The target is a bacterial cysteine hydrolase.

Target sequence: MEIEKNSALLVIDIQQEDFLLKGLKVDTLYLIGGLTDVCIHYTAVDAHQHDYHLRVVTDAVAGSSEEAHRYALKAIQYLQRDALITVKDVEDE

Starting nanobody, numbered sequentially along the chain: QVQLQESGGGLVQAGGSLRLSCAASGRTSSIKVMGWFRQAPGKEREFVATVVLSFGLTVYADFVKGRFTLSRDNAKNMVYLQMNSLKPEDTAVYYCGANLRKIVTTPYENWDYWGQGTQVTVSS

Predicted complex (target, then binder):
Amino acid sequence: MEIEKNSALLVIDIQQEDFLLKGLKVDTLYLIGGLTDVCIHYTAVDAHQHDYHLRVVTDAVAGSSEEAHRYALKAIQYLQRDALITVKDVEDE
Amino acid sequence: QVQLQESGGGLVQAGGSLRLSCAASGRTSSIKVMGWFRQAPGKEREFVATVVLSFGLTVYADFVKGRFTLSRDNAKNMVYLQMNSLKPEDTAVYYCGANLRKIVTTPYENWDYWGQGTQVTVSS
Repeated sequence: MEIEKNSALLVIDIQQEDFLLKGLKVDTLYLIGGLTDVCIHYTAVDAHQHDYHLRVVTDAVAGSSEEAHRYALKAIQYLQRDALITVKDVEDE
Repeated sequence: QVQLQESGGGLVQAGGSLRLSCAASGRTSSIKVMGWFRQAPGKEREFVATVVLSFGLTVYADFVKGRFTLSRDNAKNMVYLQMNSLKPEDTAVYYCGANLRKIVTTPYENWDYWGQGTQVTVSS
């Protein structure tokens, strides 16, 4: 798996507290893990408000249900149009 | 505290191979990510490859293009960088790094701990 320069990949776990995003010297955040509709969505909103470019790897996140997963991804895409990517897209970037 | 010690560097001809090792000691249970950076003279330390220790997820810099393979041995707190098809451009000091959070990041400034480095020299 490859990531862009000036980026960070965050492996998000439902059991962890929110990531502290301040002070990271990157412009782009890749998000993987779960849950799409809980921790991923919350972190994506927080990252967006801190002016990070979002990259949610849709084939590396899992939601509490298929419906909840799909709606969370749509909400994230509404925040940033180009936020949703796949593992293949990560390799090309 | 965490201490990192690199080994396996040396002189090799272009097209050759080397295997770097990094041993972690100290509070190793707190390490979530380990990886390799390199620094050529006059350049900034640049991202090479990392692994999320709990998953074994590996992330490589674009320039690697399948030539390097990162592996881990969690029982020994070791990571290895197998470098194949080496080029003179790969000449650098290679540094092992560690993060205490599950964050893989390309800027070296975002990493918590560093080793002392091991020299890799690839002659033409």

All structures and binding outcomes here are computed predictions, and none has been measured.

## Trial 1

The binder takes three CDR3 mutations: R to D at position 101, V to M at 104 and T to A at 105. Predicted affinity is far lower. Originally, V104 and T105 hydrogen-bond to the target's backbone at L9 and S7. The variant cannot be placed reliably, so the cause is unclear, and the starting design remains the current lead.

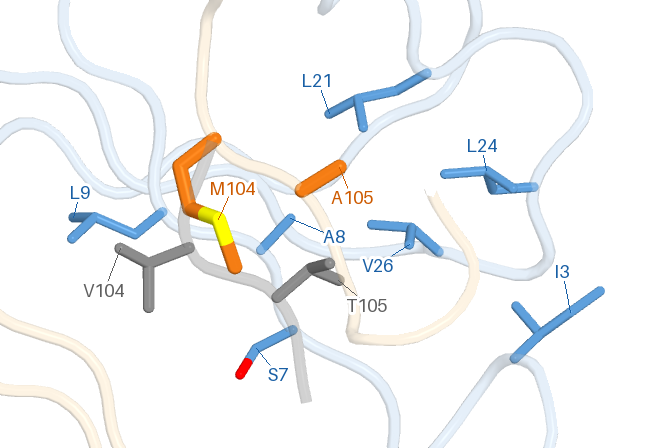
V to M at 104 and T to A at 105 near target S7, A8 and L9, with old side chains gray, new ones orange and target residues blue. These views use one predicted model apiece and draw its polar contacts as dashes; the text goes by what most predictions agree on, which may be fewer bonds.

## Trial 2

Changing R to V at position 101, K to Q at 102 and I to M at 103 gives a better predicted binder, which becomes the current lead. V101 only grazes the target, as arginine did. Q102 adds a hydrogen bond to the backbone of target V11, while flexible M103 extends a nonpolar contact with target L10 and F19 to A8 and L24. This trial alone cannot divide the credit.

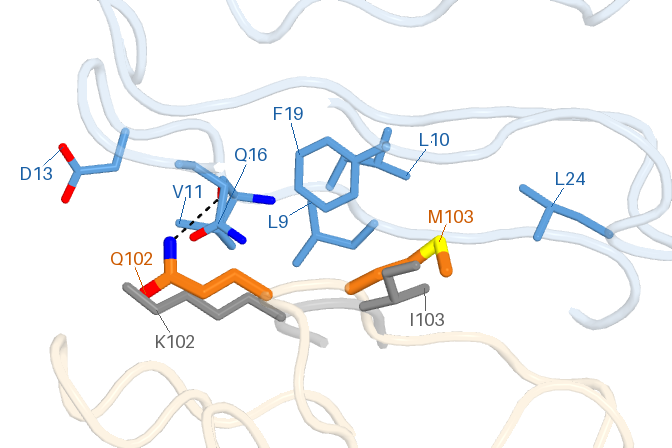
K to Q at 102 and I to M at 103, with target L10, V11, F19 and L24.

## Trial 3

With F to Y at position 55, in CDR2, the design is predicted to bind much more tightly. The ring still rests against target V11, and the added hydroxyl hydrogen-bonds to target D13, a carboxylate well suited to accept it. The binder's V101 and Q102 also settle against target Q16. The mutation is carried forward.

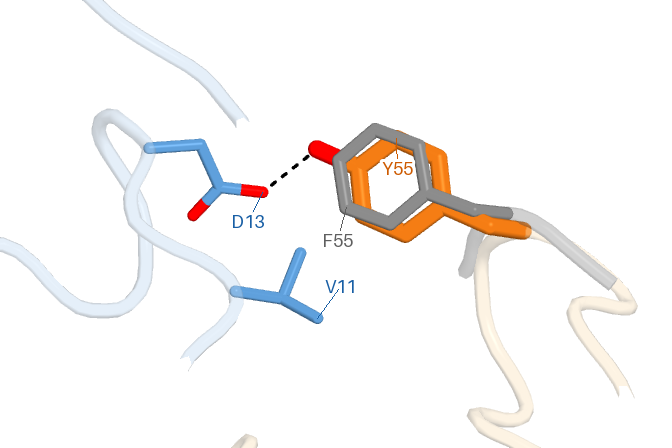
F to Y at 55, beside target V11 and D13.

## Trial 4

This trial combines Q to Y at position 102, T to S at 106 and N to Y at 110. It scores far below the current lead. In the lead, Q102 bonds with target V11, D13 and Q16, T106 bonds with N6 and S7, and N110 touches L24. Disturbing several anchors may be too much, but the modelled complex is too uncertain to tell.

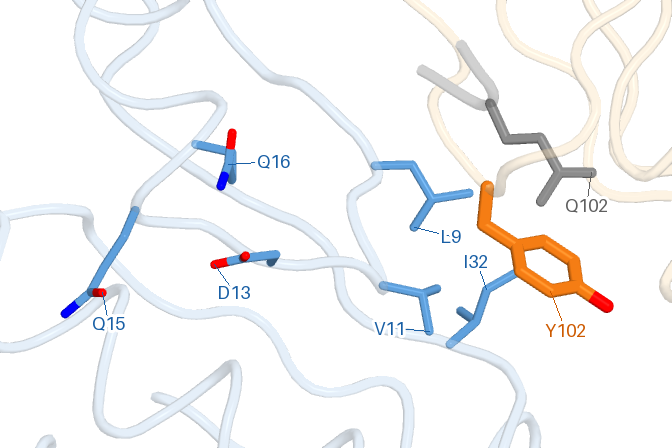
Q to Y at 102, near target V11, D13 and Q16.

## Trial 5

Mutating N to T at position 110 lowers predicted affinity. Asparagine lies against target L24, whereas threonine finds no consistent partner. The binder's Y55 also loses its bond to target D13, suggesting that the effect spreads beyond this end of CDR3.

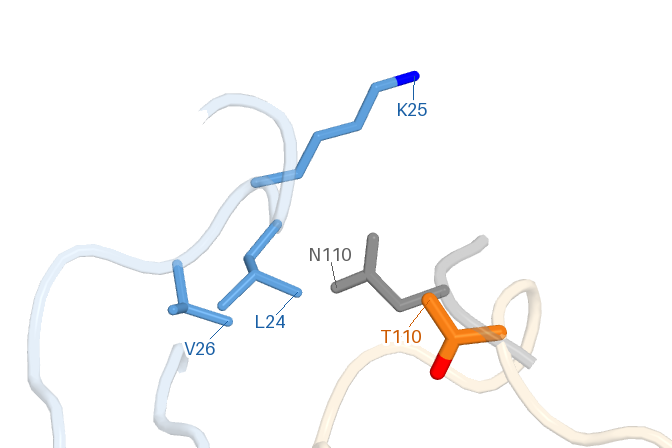
N to T at 110, near target L24, K25 and V26.

## Trial 6

The variant with V to L at position 52 is expected to be a much weaker binder. This CDR2 valine sits against target V11, while leucine merely brushes L9, V11 and I32. The bond from binder Y55 to target D13 disappears too, so the longer side chain probably unsettles a close fit.

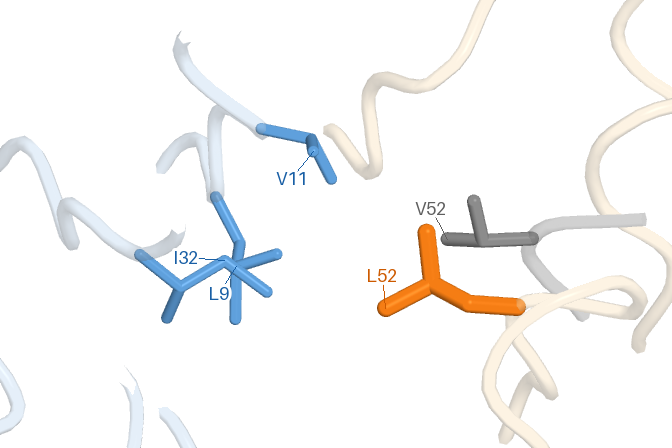
V to L at 52, with target L9, V11 and I32.

## Trial 7

After V to L at position 101, the design is predicted to bind more weakly. The side chain trades target Q16 for F19. Although leucine suits an aromatic neighbor, the binder's Q102 loses its backbone bond to Q16 and M103 loses contact with F19, which may outweigh the gain.

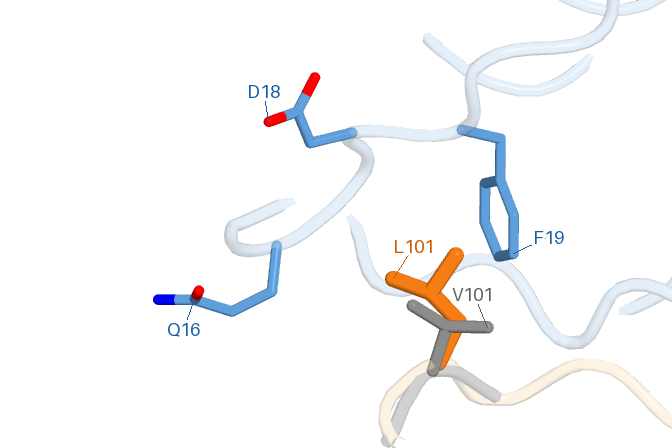
V to L at 101, near target Q16 and F19.

## Trial 8

Swapping V to T at position 59, in CDR2, makes a far poorer predicted binder. Valine contacts target M1 and I3, while threonine contacts E2 and I3, and neighboring binder T58 loses its backbone bond to M1. The two side chains are similar in shape, so the hydroxyl is probably unwelcome in this nonpolar patch.

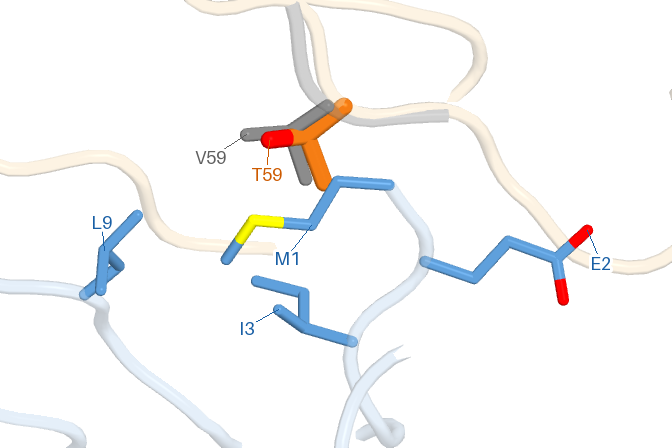
V to T at 59, with target M1, E2 and I3.

## Trial 9

Three positions return to their starting residues: Y to F at 55, V to R at 101 and M to I at 103. Predicted affinity is much lower. F55 cannot hydrogen-bond to target D13, R101 leaves Q16, and I103 no longer reaches F19. Q102 is still present, so it does not sustain the gains by itself.

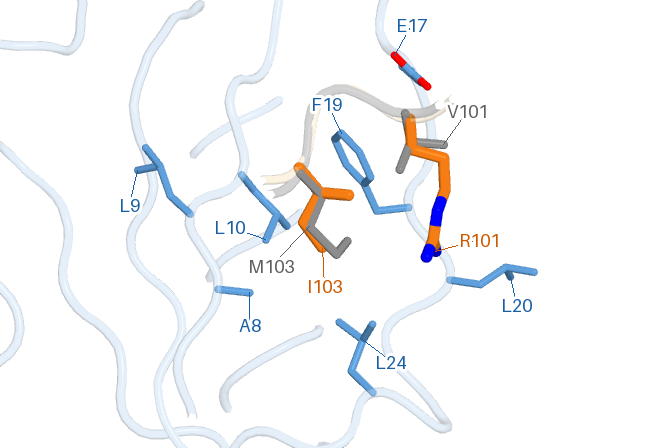
V to R at 101 and M to I at 103, with target A8, L10, F19 and L24.

## Trial 10

A mutation of L to H at position 100, in CDR3, scores below the current lead. Leucine only skims target Q16, histidine makes no lasting contact, and binder Y55 fits less closely against target D13. These small differences do not clearly explain the result.

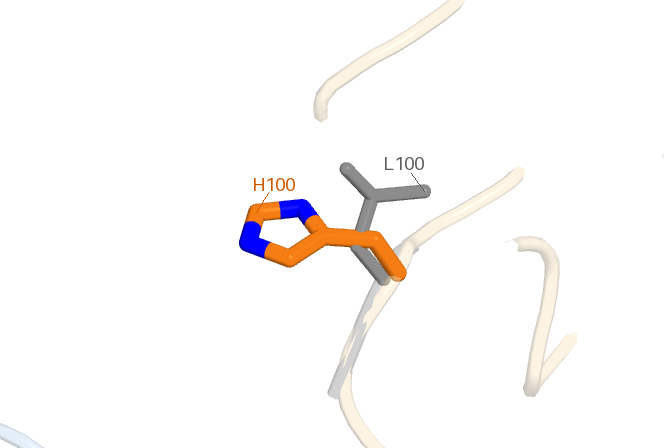
L to H at 100, with no target residue near enough to draw.

## Trial 11

Together, Q to N at position 102, V to A at 104 and T to S at 106 are predicted to weaken binding greatly. All three shrink residues whose backbones pair with the target strand, at V11, L9 and S7 respectively. That pairing may need side-chain support, though no dependable model of the complex is available to show it.

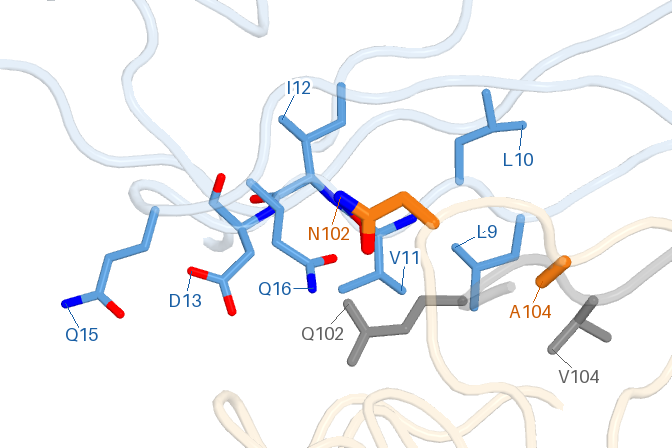
Q to N at 102 and V to A at 104, near target L9, V11, D13 and Q16.

## Trial 12

On its own, V to Y at position 104 yields a far poorer predicted binder. Valine, which favors strand geometry, pairs through its backbone with target L9. The variant's placement is uncertain, but a bulky ring may not fit here, in keeping with the other variants that lose this valine.

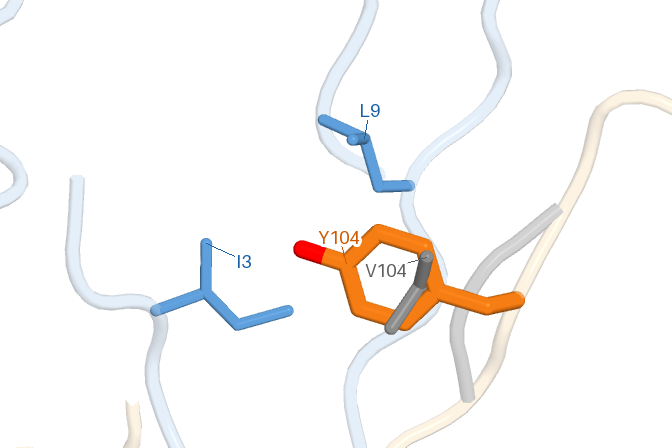
V to Y at 104, near target I3 and L9.

## Trial 13

With T to S at position 105, predicted affinity is higher, and this design becomes the current lead. Threonine presses against target A8, whereas serine lightly touches S7, A8 and V26. Binder N110 gains a bond to the backbone of target K25, although M103 loses F19. Removing a methyl group may let the loop settle, but the contacts leave the reason open.

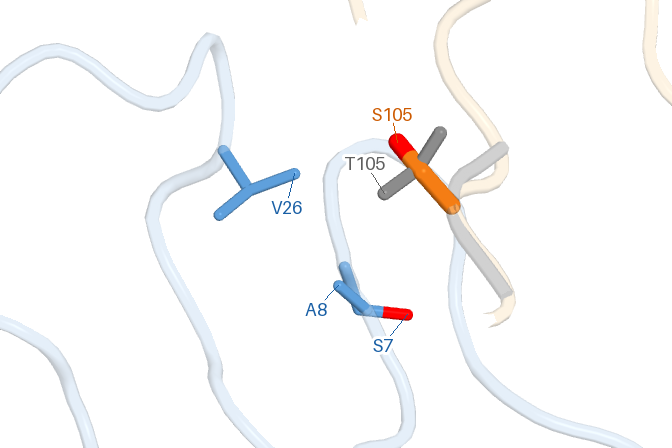
T to S at 105, with target S7, A8 and V26.

## Trial 14

The single mutation M to I at position 103 scores far below the current lead. Methionine spans target A8, L10 and L24, while isoleucine contacts L10 and F19. Binder V101 also loses touch with target Q16. Both side chains are nonpolar, so methionine's length and unbranched shape probably make the difference.

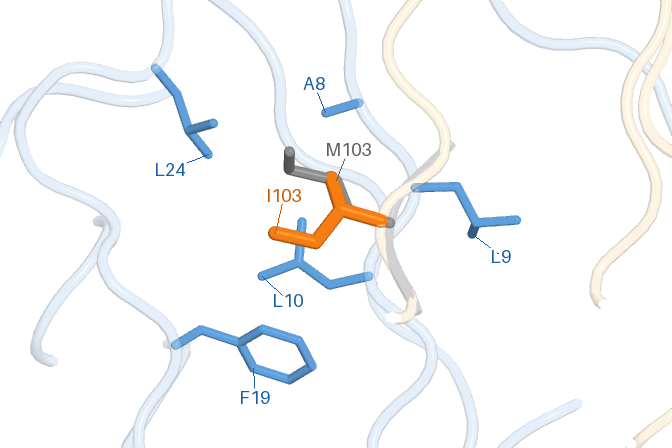
M to I at 103, among target A8, L10, F19 and L24.

## Trial 15

Changing Q to N at position 102 is expected to give a weaker binder. Asparagine keeps the backbone pairing with target V11 but loses the additional V11 bond and those to D13 and Q16. Binder Y55 also stops bonding to D13. With one less carbon, the amide apparently falls short of this polar network.

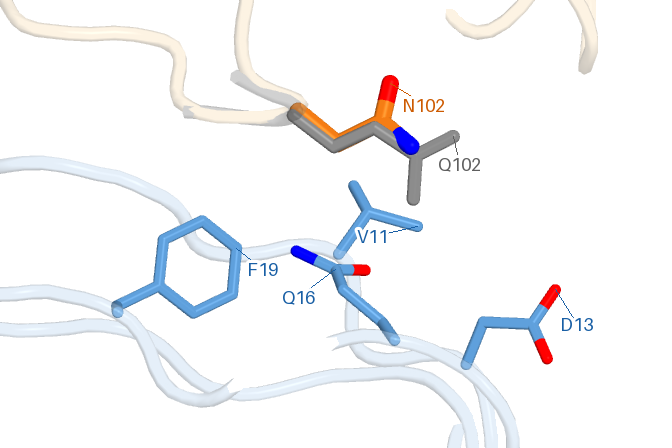
Q to N at 102, with target V11, D13 and Q16.

## Trial 16

The mutations are Y to K at position 55, V to Q at 101 and S to Y at 105, and the variant is predicted to bind much more weakly. K55 forms a salt bridge with target D13, Q101 moves from Q16 to F19 and L20, and Y105 pairs with the L9 backbone. Meanwhile, binder residues 57 to 59 lose target M1. The new contacts seem to come with a shifted, less favorable fit.

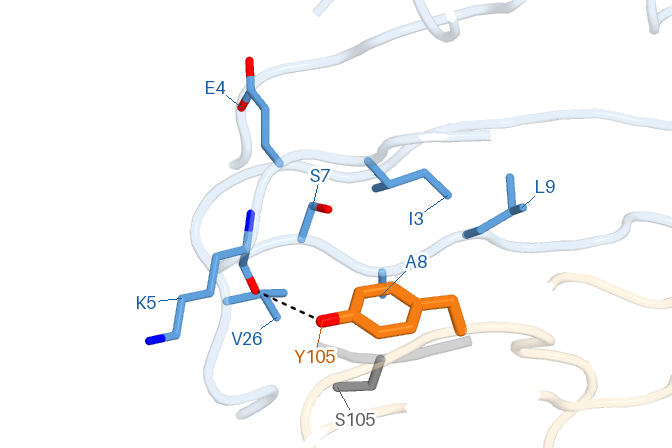
S to Y at 105, near target I3, S7 and L9.

## Trial 17

Combining M to I at position 34, Q to Y at 102 and M to D at 103 leaves predicted affinity far lower. M34, in CDR1, has no regular target contact. The other mutations remove the Q102 amide and put a charge where M103 meets target A8, L10 and L24. Either could be costly, but the model cannot place the variant with confidence.

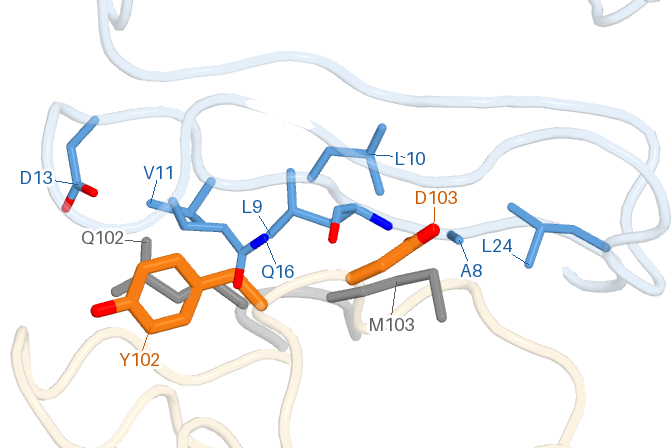
Q to Y at 102 and M to D at 103, laid onto the earlier design's pose near target L10, V11, D13 and L24.

## Trial 18

A design with Y to F at position 55, V to Y at 101 and T to V at 106 is a much poorer predicted binder. F55 gives up the bond to target D13, and Y101 only brushes Q16 and E17. V106 keeps its backbone pairing with target S7 but lacks the hydroxyl that bonded to the N6 and S7 backbone. The two lost hydroxyls plausibly contribute, though neither is tested alone here.

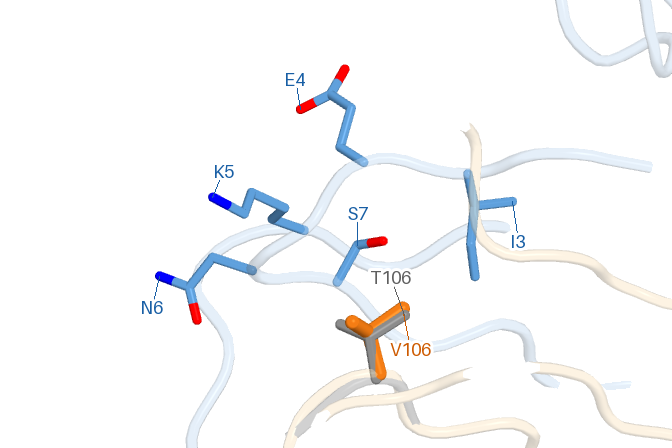
T to V at 106, with target I3, K5, N6 and S7.

## Trial 19

With V to I at position 59, V to L at 101 and S to A at 105, the design scores far below the current lead. I59 adds target L9 to its contacts, L101 again trades Q16 for F19, and A105 no longer grazes V26. Binder N110 loses its bond to target K25. L101 was unfavorable alone, but the other mutations' shares are unknown.

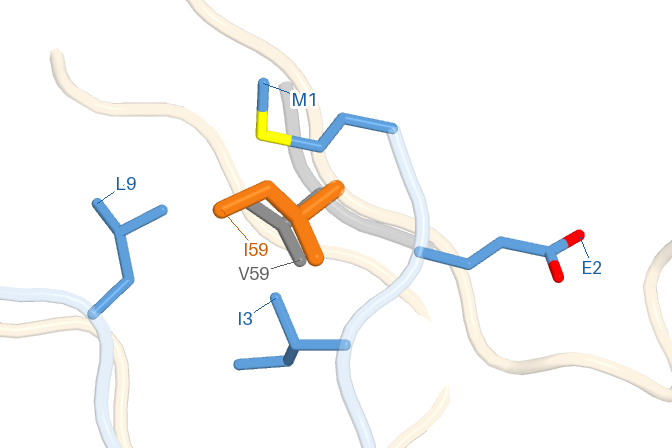
V to I at 59, near target M1, I3 and L9.

## What the target wants

The best design comes from trial 13 and carries Y55, V101, Q102, M103 and S105. Its predicted affinity is far higher than the starting design's, and its interface is modelled with confidence.

Final sequence: QVQLQESGGGLVQAGGSLRLSCAASGRTSSIKVMGWFRQAPGKEREFVATVVLSYGLTVYADFVKGRFTLSRDNAKNMVYLQMNSLKPEDTAVYYCGANLVQMVSTPYENWDYWGQGTQVTVSS

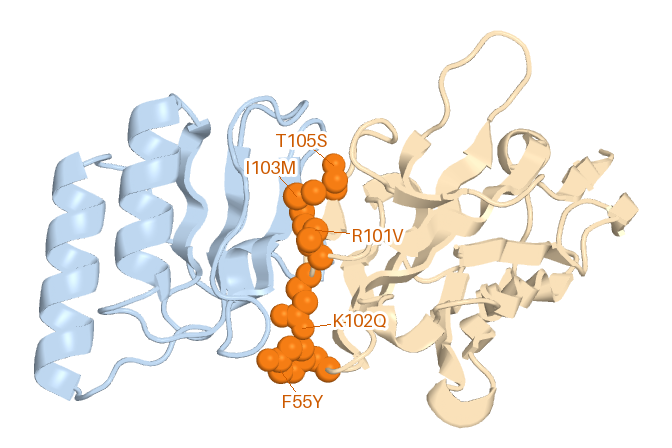
The final complex, with the target pale blue, the binder pale orange and side chains that differ from the start as orange spheres.

The predictions favor a CDR3 that runs along the target's strand, with binder Q102, V104 and T106 pairing with target V11, L9 and S7. Binder T58 and Y60 add backbone bonds to target M1. Around target D13 and Q16, the preferred binder residues are tyrosine at 55, for its hydroxyl, and glutamine at 102, for its reach, supported by a compact valine at 101.

On the nonpolar surfaces, the models favor methionine at 103 against target A8, L10 and L24, valine at 52 against V11, and valine at 59 against M1 and I3. Serine is preferred at 105, with leucine retained at 100 and asparagine at 110.

The predictions argue against larger side chains at 52, 101 and 104, a polar one at 59, branching at 103 and shortening at 102. New contacts tend not to help when they come at the expense of existing bonds to target M1, D13 or Q16.